# Antibody loops on a LysR family regulator

A glutamine sits in a loop of the target, at a site otherwise built from helices and a little strand. Its side-chain amide can both donate and accept hydrogen bonds. The protein is a LysR family transcriptional regulator from Psychrobacter, possibly just one domain of it, and the binder is an antibody Fv.

Target sequence: MLDELIKIDIKTLRSFMAIVECQGVTAAQSRLNVTTSVISGHLTHLEDRLGMTLCHRGRAGFKLTEDGAAVYEACLSFTEAVASFQHQLHYIRQLDSVRGGHIRLCLIDQMPTLFL

Starting binder: VH: EVQLVESGGGLVQPGGSLRLSCAASGFTFSDTWMHWVRQAPGKGLEWVAYINLISGITSYADSVKGRFTISADTSKNTAYLQMNSLRAEDTAVYYCARSYISSGGYLIFAMDYWGQGTLVTVSS VL: DIQMTQSPSSLSASVGDRVTITCRASQSSIHYIAWYQQKPGKAPKLLIYSGTKLESGVPSRFSGSRSGTDFTLTISSLQPEDFATYYCQQGFVGQPWTFGQGTKVEIK

Structure prediction before any mutation:
């Protein structure tokens, strides 16, 4: 399990998710403050690792493939699991330091590490 | 508290025009998708359009393409639906809704908050 | 061109009954299904998103499931406040969003 996660470059997932949410590379590069070549390289790298075509980009604009839709759904599940894990770690830290106060970890919403 | 308030509905003649407004509050408007969804009397829900406020990209149902225009003014936290060349079959309650942005800022392709709707009646 | 075929169109049930409503997608590539409840004169309310995930504040008696192109909304023990019309919805980038035709759940 973890060995397979180490092979996944989180930056490529971050770029793919941004392309989907912004519906295109231009807005995604602006939102992530990176160049078109960085975004395109990340998408190509992710597609190569997965053996899938996730989206088409051309003069007709951005279009997500069936595989792209499935991968984005998996990305949402992954970031939710990461957020839950981070919440558990924050709770553990608060227990170490909270011996006289109340815990505020329940106010930390699930935030994907890909956008921090 | 998230609120969406539609306005601008009313009676209009076939071939006429009407502009609906959706005033939004309680969330970061520019980070969302805004939708219009309509419901003819006694009928089911019909999706009309969205605007992706992150990128400005729009999408329309085939039944309204070329006649309706969705837009937004982020300085006013307001989405709009410009309806032209209105037909009797456009008679409906029009809801605005937002696409969900989770606490992590992800689009989930669902509408988590809806306005109460504004009635548009197209008749002679 | 994605159609969502919802069944049944109506059903009668008693408080405490287990109720299931099915929505079938016209294409196998559909991954993003939401379920809504609508009471007369009210706006729809989101219950389930992404096929199976419960929206915040929605009672745990509501659940969603998926088998291939079939998506199911289940109410494990029907309550008086659950008598309403239910809609499934698909939505994605680059295509029109569509609703099923609805299922009216009525008191028996």

Every structure and binding outcome here is computed, and none has been measured. Numbering is sequential along each chain. H: and L: mark the antibody's heavy and light chains, and unprefixed residues belong to the target. Each design is made from, and compared with, the best design so far.

## CDR-H2, CDR-H3 and the light-chain loops

In which direction do H:p.Ile54Tyr, H:p.Gly104Met and L:p.Gly94Glu together shift affinity?

Prediction: upward, and all three are carried forward. H:Tyr54 lies against Cys22 and Arg31, as the isoleucine did. The glycines only grazed the target, at Phe115 and Gln23 respectively. Now H:Met104 rests on Thr79, while L:Glu94 leans on strand residue Leu64 and hydrogen-bonds to its backbone. Giving these positions side chains plausibly fills unused space, but no single substitution can take the credit.

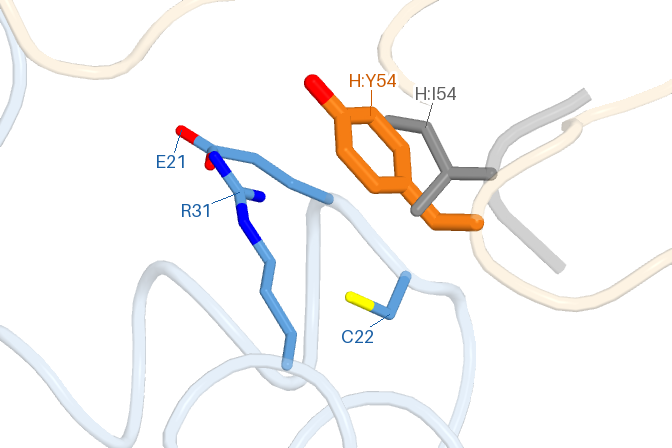
H:p.Ile54Tyr beside Glu21, Cys22 and Arg31, with the old side chain gray, the new one orange and the target's residues blue. The close-ups each come from a single predicted structure, whose polar contacts are dashed; some don't hold up in repeat predictions, and the text doesn't count them.

Does H:p.Ser102Leu weaken binding?

Prediction: yes, severely. This CDR-H3 serine has no stable contact with the target, yet with leucine the complex cannot be modelled reliably. The contacts offer no explanation, though the loop may need a small or polar residue here to keep its shape.

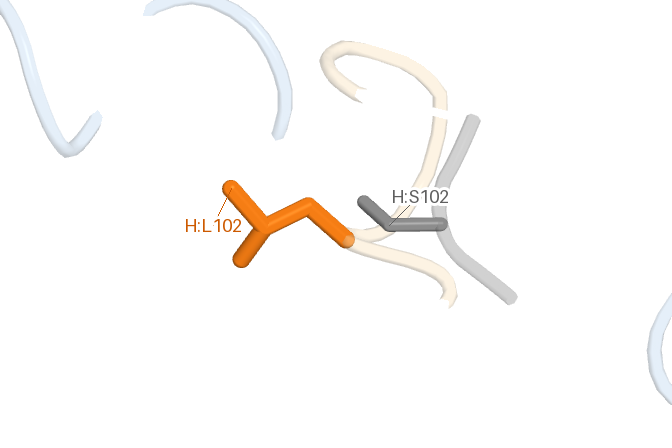
H:p.Ser102Leu, with no target residue close enough to draw.

Would H:p.Ser103Leu with L:p.Ile30Leu compromise the binder's hold?

Prediction: yes, it probably would. Neither serine nor leucine at H:103 settles against the target. In CDR-L1, L:Ile30 sits against Ala69, Ala70 and Glu73, and leucine loses that contact. Moving the side chain's branch point may spoil the fit to this helix, although the two substitutions are not separated.

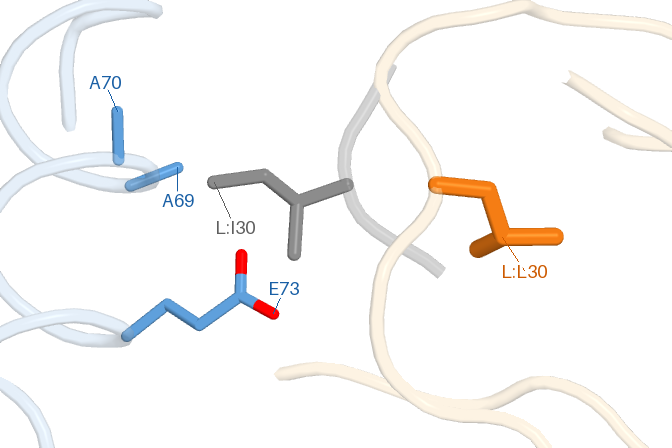
L:p.Ile30Leu near Ala69, Ala70 and Glu73.

## The Glu21–Gln23 stretch and CDR-H3

Does H:p.Asn52Leu compromise binding relative to the best design so far?

Prediction: yes, by a wide margin. H:Asn52, in CDR-H2, hydrogen-bonds to the Glu21 backbone and to Gln23, the loop glutamine. Leucine is similar in size but has no polar side-chain atoms, and no dependable binding arrangement emerges. Losing the amide's bonds is the likely cause.

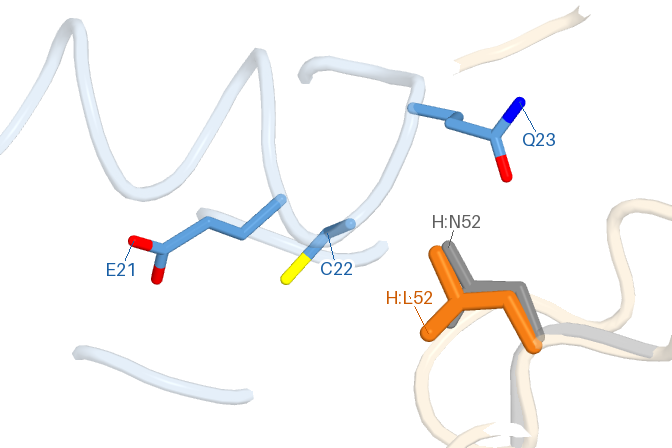
H:p.Asn52Leu laid onto the earlier design's pose, beside Glu21, Cys22 and Gln23.

Will the target be bound less tightly after H:p.Tyr100Arg?

Prediction: no, more tightly, so the arginine stays. Neither residue at this CDR-H3 position holds a contact with the target, and a backbone hydrogen bond from L:Val93 to Gln23 disappears. Positive charge might suit a site rich in glutamates, but the contacts do not account for the gain.

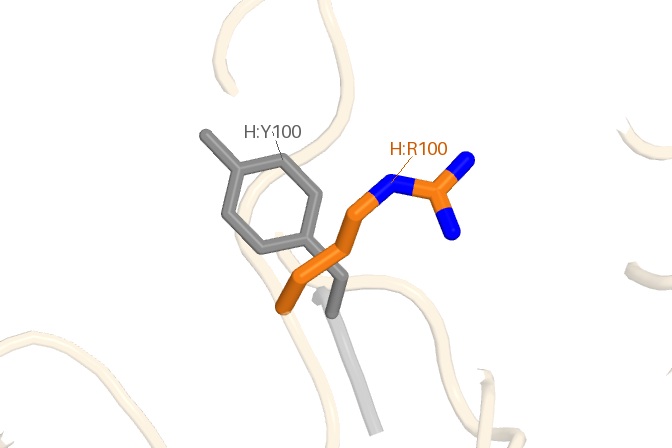
H:p.Tyr100Arg, with no target residue within drawing range.

Does H:p.Ser103Asp favour or disfavour binding?

Prediction: it does neither, and the serine is retained. Serine only brushes Leu116, and aspartate finds no lasting partner, so there seems to be little at stake in this exchange.

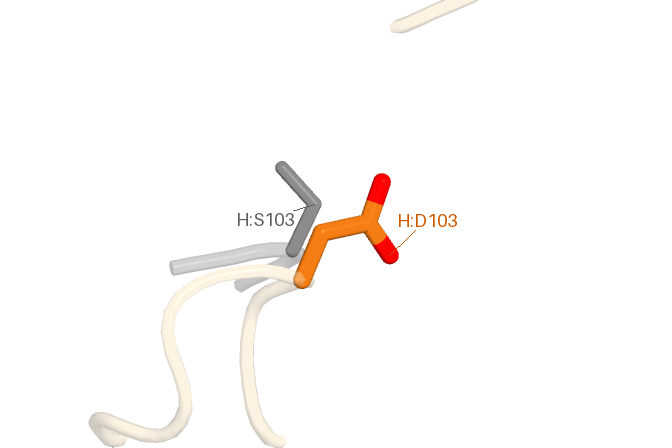
H:p.Ser103Asp, with no target residue near enough to show.

Which way does affinity move with H:p.Asn52Phe and H:p.Ile101Tyr?

Prediction: sharply downward. H:Asn52 here bonds to Gln23 and the backbones of both Glu21 and Cys22, while H:Ile101 just skims Arg31. With the two aromatic rings, the antibody's placement becomes uncertain. Phenylalanine cannot replace the amide's bonds, which makes it the stronger suspect, though the tyrosine may contribute.

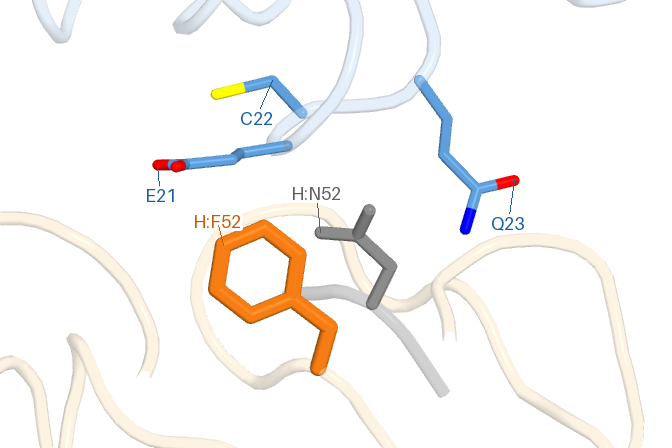
H:p.Asn52Phe beside Glu21, Cys22 and Gln23.

## Around Tyr72 and Cys22

Does H:p.Phe109Trp weaken binding?

Prediction: no, it strengthens it, and the tryptophan is kept. In CDR-H3, H:Phe109 rests against the helical Tyr72. Tryptophan preserves that contact, adds a hydrogen bond to Tyr72 and reaches Glu21. Its broader ring and NH donor appear well suited to a tyrosine, which offers both an aromatic face and a hydroxyl. Elsewhere, L:Arg66 gains a salt bridge with Glu73.

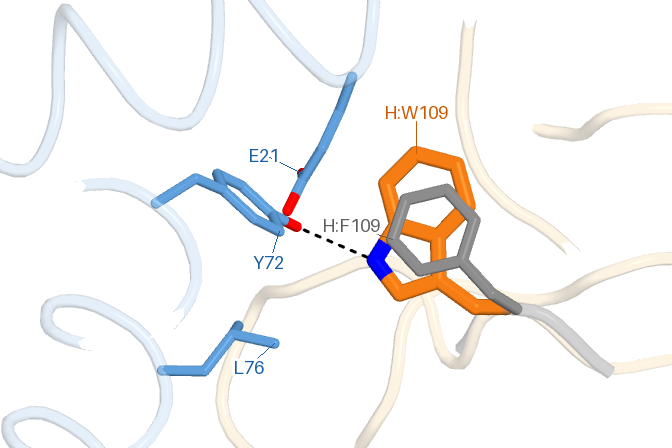
H:p.Phe109Trp among Glu21, Tyr72 and Leu76.

Would H:p.Ser55Phe loosen the antibody's grip?

Prediction: yes, drastically. H:Ser55 in CDR-H2 hydrogen-bonds to the Cys22 backbone, and the phenylalanine design yields no trustworthy model of the complex. The ring has no hydroxyl and may be too bulky for such a close approach to the main chain.

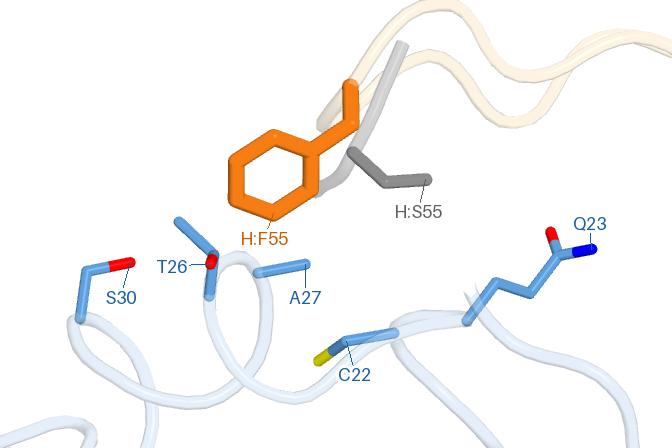
H:p.Ser55Phe near Cys22, Gln23, Thr26, Ala27 and Ser30.

Do H:p.Asn52Leu, H:p.Ile101Gln and L:p.Ile30Asn compromise binding against the best design so far?

Prediction: yes, they do. In this combination H:Leu52 touches Cys22, but the asparagine's hydrogen bonds are gone, as are those from H:Trp33 and H:Ser55 to the Glu21 and Cys22 backbones. H:Gln101, like the isoleucine, only grazes Arg31. L:Asn30 trades contact with Ala70 and Glu73 for contact with Ala69 and a bond to its backbone. That new bond apparently cannot offset the losses around H:52.

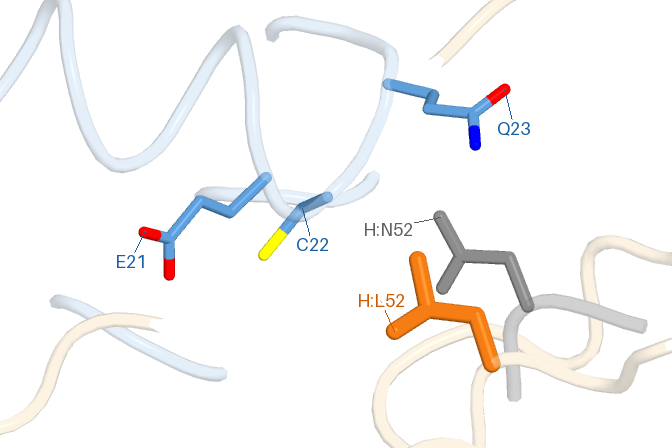
H:p.Asn52Leu beside Glu21, Cys22 and Gln23.

## The light chain along the Tyr72 helix

Will the target be held less tightly after H:p.Asp31Ser and L:p.Tyr32Phe?

Prediction: no, more tightly, and both are carried forward. H:31, in CDR-H1, makes no persistent contact before or after. L:Tyr32 lies against Tyr72 and Leu76, and phenylalanine keeps both while adding Glu73. Shedding the hydroxyl may let the ring sit more snugly, and removing the aspartate may help near an acidic site. The pair does not reveal which matters.

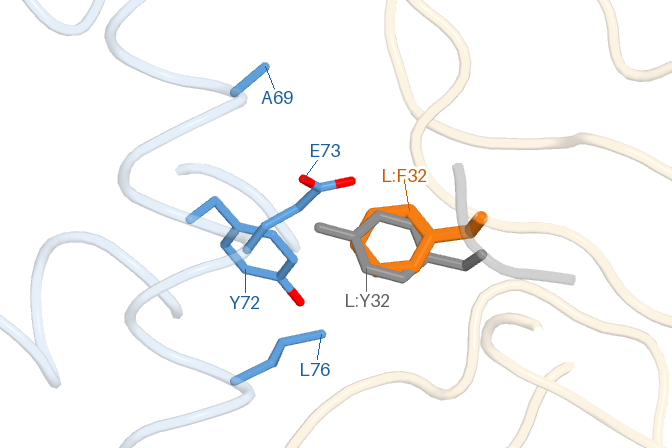
L:p.Tyr32Phe near Ala69, Tyr72, Glu73 and Leu76.

Do L:p.His31Ser, L:p.Phe32Arg and L:p.Phe92Ser favour or disfavour binding?

Prediction: they disfavour it. L:Ser31 keeps the histidine's hydrogen bond to Glu73 but gives up its packing against Ala69 and Glu73. L:Arg32 still touches Leu76, forms salt bridges with Glu73 and Glu80 and bonds to Ser77, but leaves Tyr72. In CDR-L3, L:Ser92 abandons the patch of Val20, Leu64, Ala69 and Tyr72 that phenylalanine covered. Taken together, the new polar contacts seem a poor exchange for buried nonpolar surface.

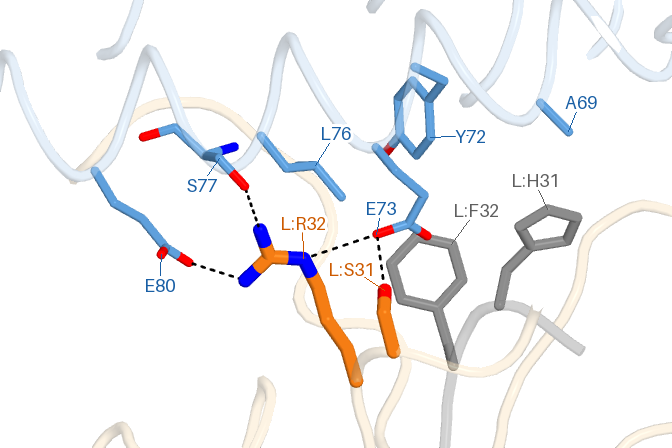
L:p.Phe32Arg and L:p.His31Ser beside Ala69, Tyr72, Glu73, Leu76, Ser77 and Glu80.

## CDR-H2 and the base of CDR-H3

In which direction does H:p.Asn52Ser shift affinity?

Prediction: steeply downward. Serine is polar, yet it holds none of the asparagine's contacts with Glu21, Cys22 and Gln23, probably because it is too short. H:Trp33 and H:Ser55 also lose their bonds to the target's backbone, suggesting that the asparagine helps position its neighbours.

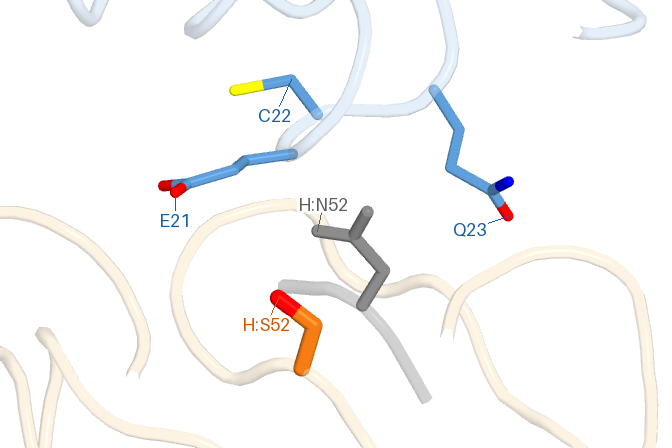
H:p.Asn52Ser near Glu21, Cys22 and Gln23.

Does H:p.Ser99Asn weaken binding?

Prediction: no, it strengthens it, and the asparagine is adopted. Neither residue at this position engages the target directly, but contacts shift further along CDR-H3. H:Met104 moves from Glu80 to Thr79, and H:Ile108 meets Leu76. H:Tyr106 gains Glu21 while losing Leu76 and a hydrogen bond to Glu80. The benefit may come from reseating the loop.

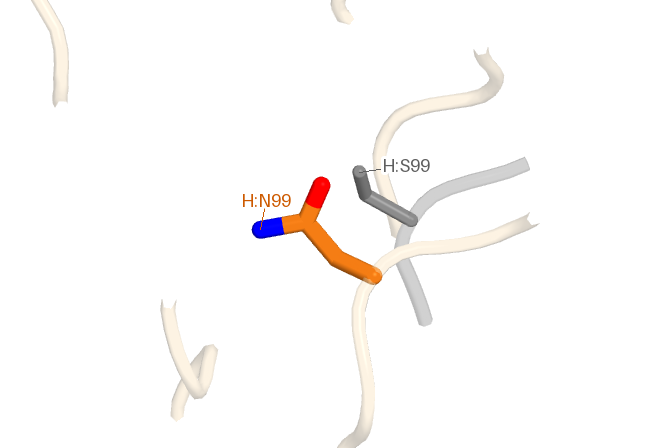
H:p.Ser99Asn, with no target residue close enough to appear.

Would H:p.Asn52Tyr compromise the hold on the target?

Prediction: yes, greatly. The ring lies against Glu21 and Cys22 but reproduces none of the amide's hydrogen bonds. H:Trp33 and H:Ser55 again lose their backbone partners, and H:Tyr54 parts from Cys22. Extra bulk seems unable to stand in for well-placed polar atoms.

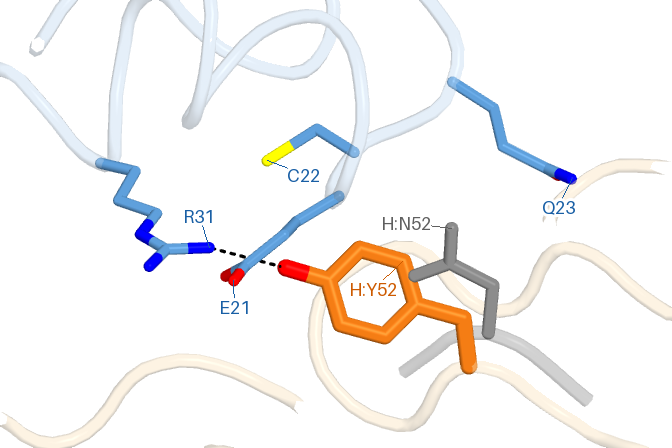
H:p.Asn52Tyr beside Glu21, Cys22, Gln23 and Arg31.

## The whole interface

The best design overall carries H:p.Asp31Ser, H:p.Ile54Tyr, H:p.Ser99Asn, H:p.Tyr100Arg, H:p.Gly104Met, H:p.Phe109Trp, L:p.Tyr32Phe and L:p.Gly94Glu. It is predicted to bind far better than the starting antibody, with a confidently modelled interface.

Final binder: VH: EVQLVESGGGLVQPGGSLRLSCAASGFTFSSTWMHWVRQAPGKGLEWVAYINLYSGITSYADSVKGRFTISADTSKNTAYLQMNSLRAEDTAVYYCARNRISSMGYLIWAMDYWGQGTLVTVSS VL: DIQMTQSPSSLSASVGDRVTITCRASQSSIHFIAWYQQKPGKAPKLLIYSGTKLESGVPSRFSGSRSGTDFTLTISSLQPEDFATYYCQQGFVEQPWTFGQGTKVEIK

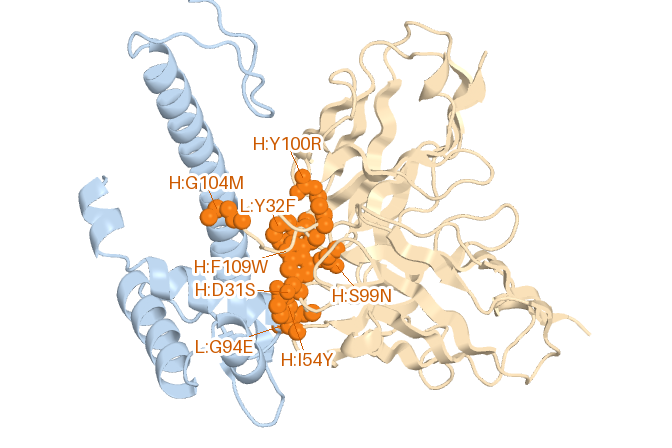
The whole final complex, with the target pale blue, the binder pale orange and side chains that differ from the start as orange spheres.

## What this target wants

At Glu21, Cys22 and Gln23, the predictions favour precise hydrogen bonding, much of it to backbone. Keep the amide of H:Asn52 and the small hydroxyl side chain of H:Ser55, supported by H:Trp33 and H:Tyr50. Every design that replaces H:Asn52 fares worse, whether the newcomer is small, aliphatic or aromatic.

Around Tyr72, Leu76 and Leu64, they favour aromatic cover: tryptophan at H:109, with its hydrogen-bond donor, and phenylalanines at L:32 and L:92. At the margins, the best model places H:Tyr54 against Cys22 and Arg31, and H:Met104 against Thr79, Val82 and Ala83. It also pairs L:His31 with Glu73, L:Lys53 with Glu80, and L:Glu94 with Lys63 and the Leu64 backbone.

Positions without direct contact matter too, with asparagine preferred at H:99 and arginine at H:100. The predictions argue against leucine at H:102, a bulky ring at H:55, and trading the light chain's rings together for polar side chains. More tentatively, they favour leaving L:Ile30 alone.